# A helical minibinder on the β-sheet face of KapA

The surface covered by this binder was a stretch of β-sheet and its bordering loops, where exposed nonpolar and aromatic side chains lay beside several acidic ones. It belongs to KapA, a serine/threonine kinase associated protein from Myxococcaceae.

Target sequence: MDMLPQPSRTLKFDGFWRWLQEHTQCILRCGSVDAMLYDHDDFHWVVLEEDRQHIIQVLKGKVLVGELVMAGREVTEVNVAPDPDSGTQGHFLVELMGGPKEDPQVLYHFIMAHGIDPAPGHKDLKH

The starting design was a 63-residue minibinder that met this surface mainly through its third helix.

Starting sequence: GMTFEEYMRRLGTDLTITKEELQRKIDEFLAENGIPNTPEIKRLAMRIFFRGKHEYLKRLAAQ

Every structure and outcome here was computed rather than measured, so any effect on binding is at best a reasonable guess. Each step edited the best design so far, called the reference, and was ranked against it. Edits were carried forward only when a step produced a new reference.

## Around the target's V33 loop

Step 1, K53R, ranked about level with the starting design. The lysine, in helix 3, had rested against target M36, whereas arginine hydrogen-bonded to the backbone of target V33. Several neighbouring contacts also shifted, and the gains and losses seemed to cancel.

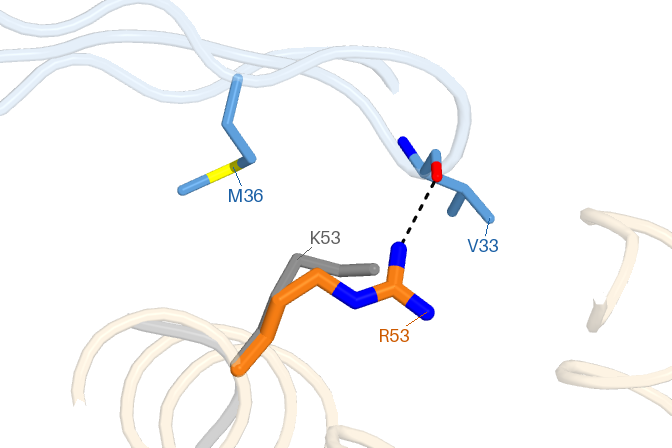
K53R beside target V33 and M36, with the old side chain in gray, the new one in orange and target residues in blue. In every panel, a dashed line is a polar contact in that particular model; the description keeps to bonds found in a majority of the models.

F49M, in step 2, also left the ranking essentially unchanged. The phenylalanine had leaned on target V33, but methionine only grazed it, and binder L22 lost its contact with the same valine. A ring at position 49 was apparently dispensable.

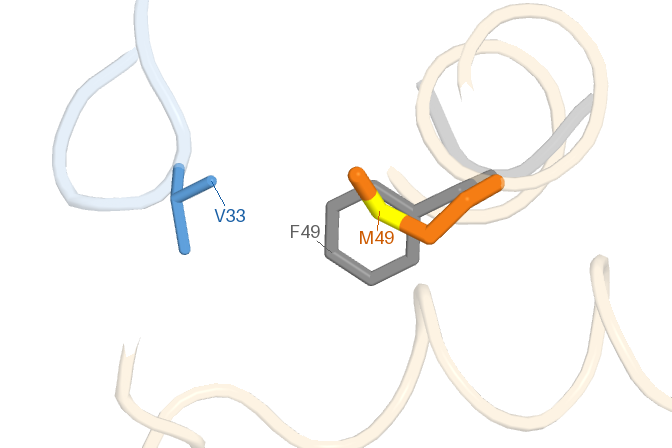
F49M next to target V33.

Step 3 combined E5R, K19L and L44D and ranked lower. Binder E5 had skimmed target M3, K19 had lain against target V33, and L44 had covered target M3 and L4. The variant could not be placed reliably, so its contacts were unknown. Putting aspartate against two nonpolar side chains was a plausible cost, but the edits were not separated.

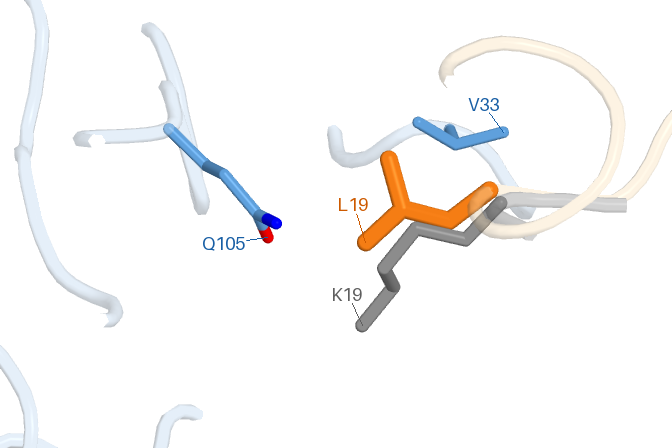
K19L near target V33 and Q105, with the variant overlaid on the reference pose.

## Helix 1 and the target's N-terminus

In step 4, E5N made no real difference to the ranking. The glutamate's marginal contact with target M3 disappeared, as did that between binder L44 and target L4, suggesting that neither contributed much.

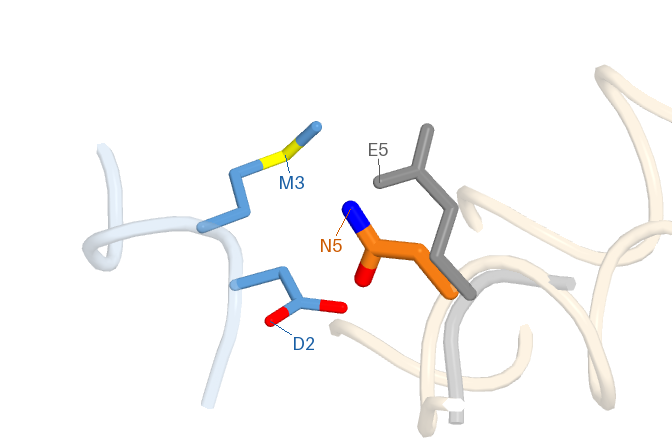
E5N near target D2 and M3.

Step 5, G12A, ranked far higher and became the reference. Neither glycine nor alanine made a lasting contact with the target. Elsewhere, binder R47 gained packing against target P84, while binder L44 left target M3 and binder H54 lost its hydrogen bond to target Y38. These shifts did not readily explain so large a gain. Alanine favors a helix much more than glycine does, so it may have steadied helix 1 and the fold behind the interface.

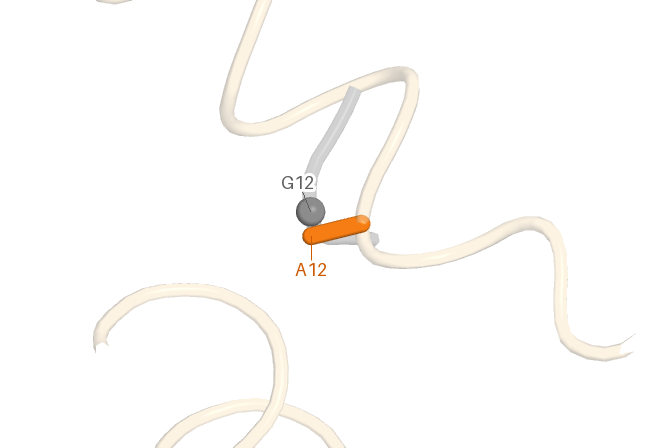
G12A in the binder, with no target residue close enough to be drawn.

## Helix 3 across the sheet

With H54R, step 6 ranked far lower. The histidine had sat against target R29 and Y38, and no dependable pose emerged for its replacement. Arginine probably suited the site poorly because it removed a ring and brought a positive charge up to the target's own arginine.

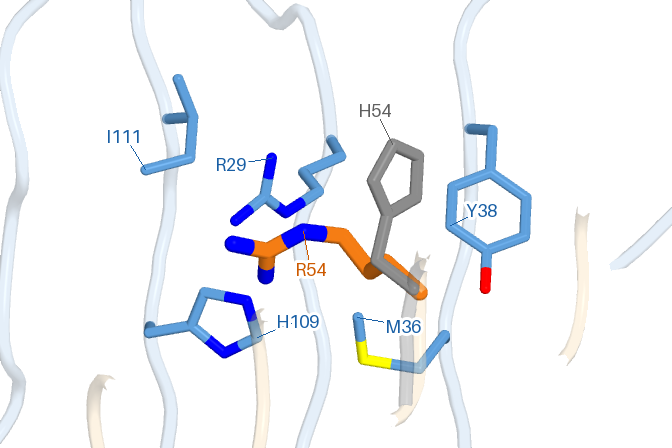
H54R overlaid on the reference pose, among target R29, M36, Y38 and H109.

Step 7 made K42M, R47K and L57M together and fell far below the reference. Binder K42 had formed a salt bridge with target D103, R47 had lain along target P84 and L93, and L57 had touched target M36. The new arrangement was uncertain. Methionine cannot keep a salt bridge, and lysine lacks arginine's broad, flat tip, but no single edit could be blamed.

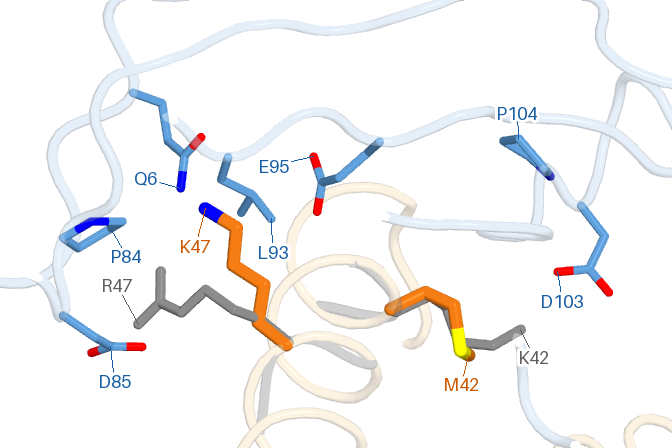
R47K and K42M overlaid on the reference pose, near target P84, D85, L93, E95 and D103.

H54F, in step 8, ranked far higher and joined G12A in the reference. Phenylalanine kept the histidine's contacts with target R29 and Y38 and also reached target M36. A larger, nonpolar ring likely made a better fit to the surface formed by the methionine, the tyrosine and the hydrocarbon stem of the arginine.

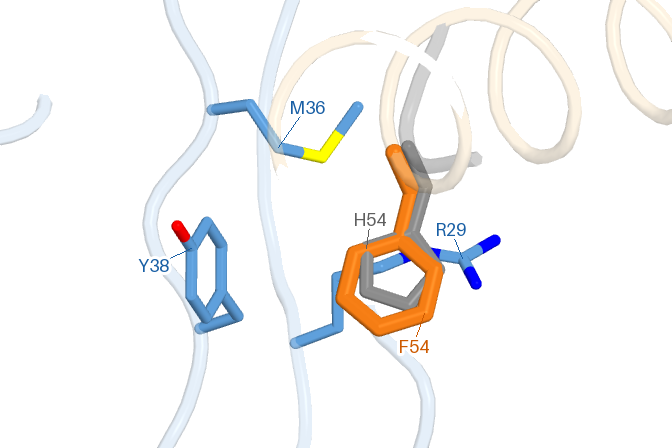
H54F against target R29, M36 and Y38.

Step 9, R51K, ranked on a par with the reference. Like arginine, lysine lay against target D85 and formed a salt bridge with it, so either long, positive side chain appeared to serve.

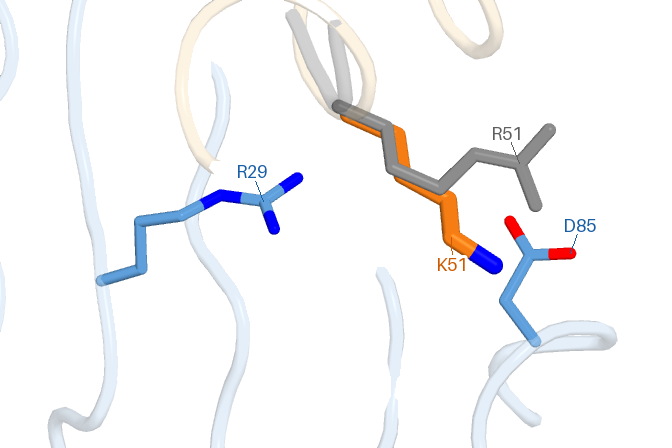
R51K with target R29 and D85.

The combination of K53W, F54Y and L57Y in step 10 ranked far lower. All three original residues had touched target M36, and binder K53 had also hydrogen-bonded to the backbone of target V33. The variant had no trustworthy placement. Three larger side chains may have crowded one small patch, though their separate effects could not be read from this step.

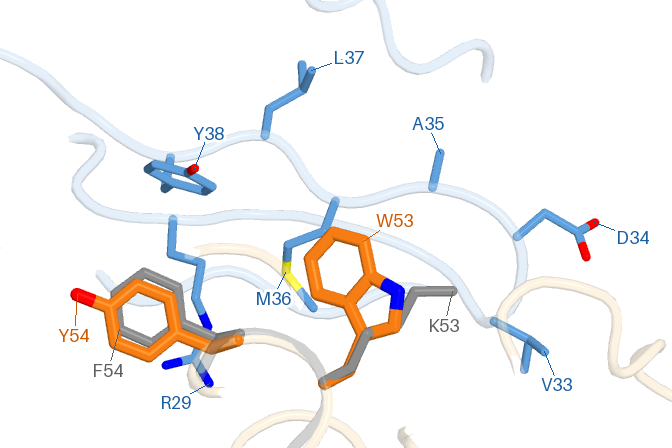
F54Y and K53W overlaid on the reference pose, near target R29, V33, M36 and Y38.

Step 11, F50R, ranked far below the reference as well. The phenylalanine had nestled among target S32, M36 and H109 in the middle of the interface. With arginine the pose was unresolved, perhaps because a charge would have been buried there without an acidic partner.

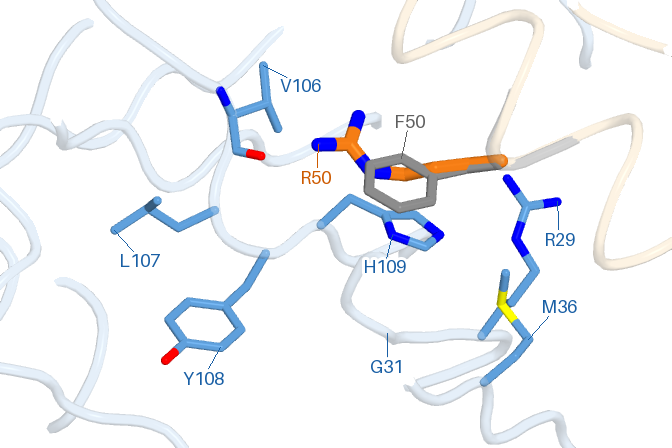
F50R overlaid on the reference pose, with target R29, M36, V106 and H109.

In step 12, F50L ranked far lower. Leucine still touched target M36 and H109 but no longer reached target S32, and binder R47 lost a salt bridge to target D85. A new contact between binder M46 and target V33 did not compensate. Being nonpolar was evidently not enough, and the site seemed to need the ring's size and flat shape.

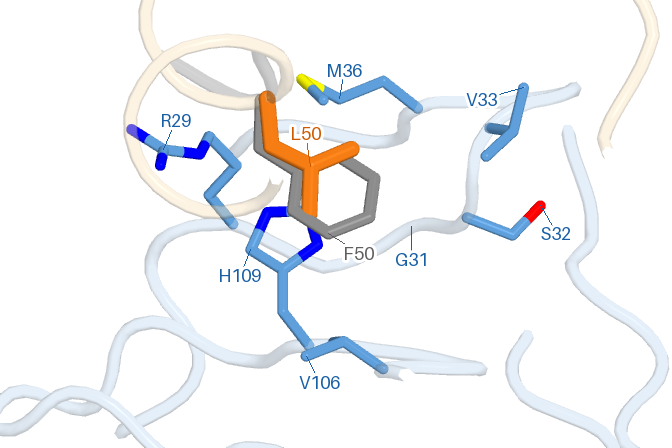
F50L among target S32, V33, M36 and H109.

Step 13 brought together F50Q, L57F and K58Y, and it too ranked far lower. Binder L57 and K58 had rested on target M36 and Y38 respectively, and the variant's contacts could not be assigned. Given the two preceding steps, trading the F50 ring for a polar amide was the leading suspect, although it was not tested alone.

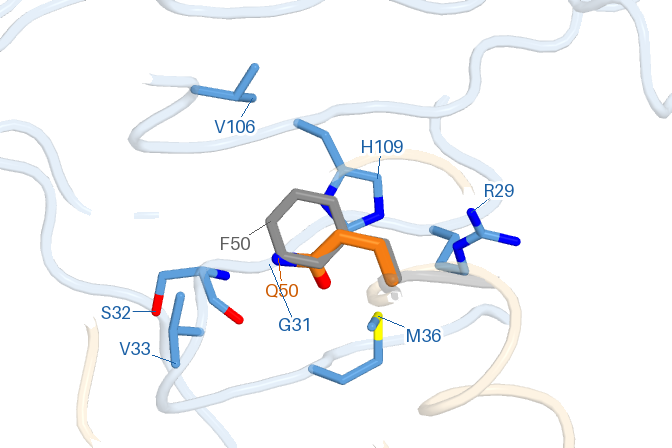
F50Q overlaid on the reference pose, near target S32, M36 and H109.

## The acidic flank and neighbouring strands

R51P sent step 14 far down the ranking. The arginine had paired with target D85, and no clear pose was found with proline. Proline removes the charge and tends to break a helix, so it may also have disturbed the binder's nearby F50 and F54.

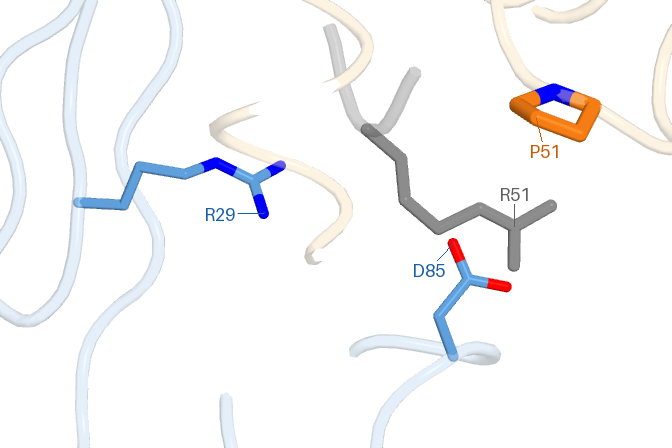
R51P overlaid on the reference pose, beside target R29 and D85.

Step 15, R43Q, ranked lower. The arginine had stretched over target N79 and M97 and formed a salt bridge with target E95. The shorter, neutral glutamine engaged only E95, through packing and a hydrogen bond. Binder R47 also turned from target P84 and D85 toward E95, so the cost may have been spread over both sites.

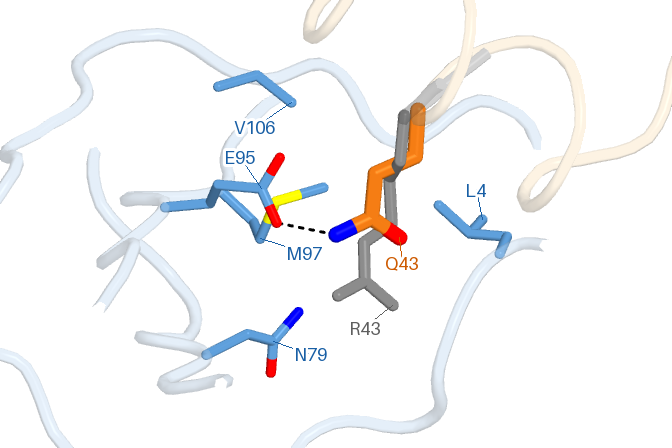
R43Q with target N79, E95 and M97.

Step 16 combined F4L, K19Q and R51K and ranked higher, so all three entered the reference. Binder position 4 had no persistent target contact before or after, and K51 kept the salt bridge to target D85. Q19, in helix 2, stayed against target V33 and added hydrogen bonds to target Q105 and the backbone of target V106, as an amide that both donates and accepts can do. Those bonds offered the most visible explanation, since R51K alone had been neutral, but an effect of F4L on the fold remained possible.

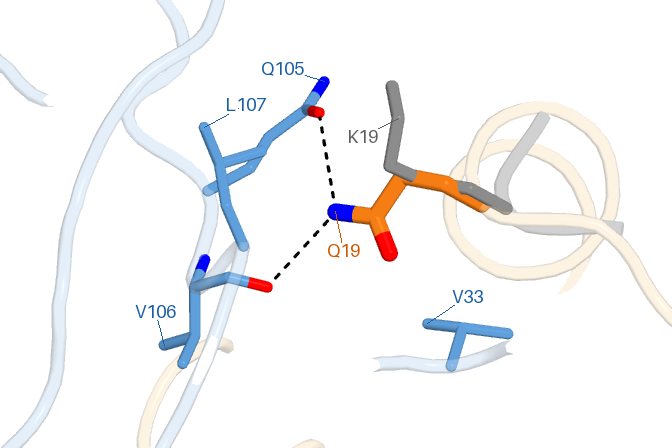
K19Q beside target V33, Q105, V106 and L107.

With F54Y in step 17, the ranking held about steady. Tyrosine met target R29, M36 and Y38 just as phenylalanine had, so the site appeared to have room for a hydroxyl. This pointed to K53W, L57Y or the combination as the trouble in step 10.

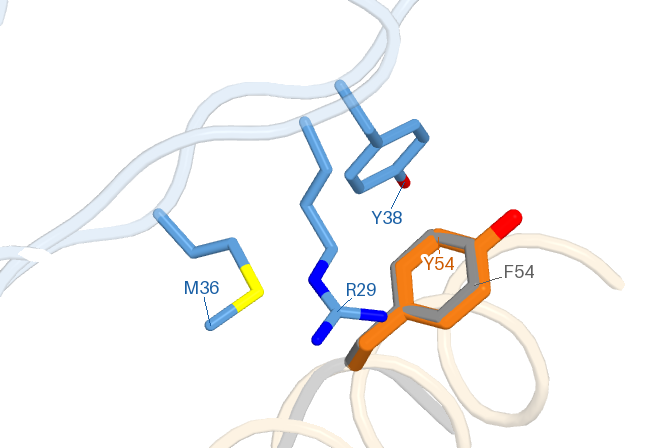
F54Y against target R29, M36 and Y38.

Step 18, K51Y, ranked below the reference. Tyrosine hydrogen-bonded to target D83 and touched target D85 and H109, but gave up the salt bridge. Binder R47 again moved from target P84 and D85 to E95, and binder Q19 lost its bond to target Q105. The new contacts seemed a poor exchange for a positive charge beside this acidic loop.

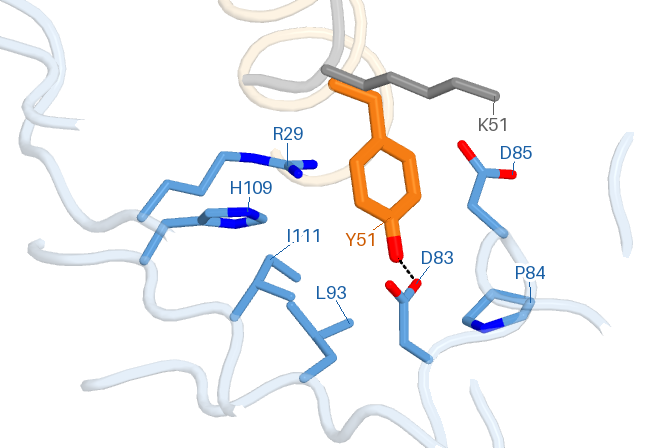
K51Y among target D83, P84, D85 and H109.

R43H, in step 19, ranked far lower. Histidine hydrogen-bonded to target E95 and lay against it, but lost the salt bridge and the contact with target M97. Binder R47 made the same move to E95, and binder Q19 lost its bond to target Q105. Like glutamine, histidine probably lacked the reach and charge this position called for.

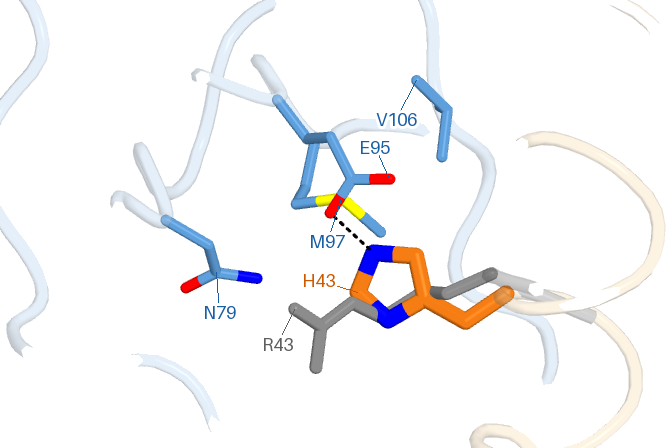
R43H with target N79, E95, M97 and V106.

## The interface as a whole

The best design came from step 16 and carried F4L, G12A, K19Q, R51K and H54F. It ranked far higher than the start, and its interface was predicted with confidence.

Final sequence: GMTLEEYMRRLATDLTITQEELQRKIDEFLAENGIPNTPEIKRLAMRIFFKGKFEYLKRLAAQ

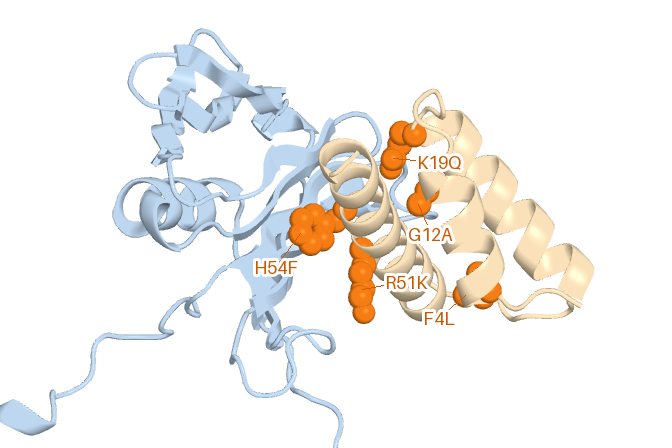
The final complex, with the target in pale blue, the binder in pale orange and the side chains that differ from the start as orange spheres.

The predictions favored two aromatic anchors on helix 3: phenylalanine at binder position 50, against target S32, M36 and H109, and phenylalanine or tyrosine at 54, against target R29, M36 and Y38. Beside these they favored long, positive side chains, with arginine at 43 for target E95 and lysine or arginine at 51 for target D85. Binder R47 also paired with D85, and its departure repeatedly accompanied a lower rank, although it was never edited alone. Alanine was strongly preferred to glycine at binder position 12, away from the target, while glutamine at 19 was supported only as part of a combination.

Binder positions 5, 49 and 53 each tolerated a modest substitution. The predictions argued against leucine at 50, arginine at either aromatic anchor, proline or tyrosine at 51, shorter neutral residues at 43, and several bulkier side chains at once around target M36.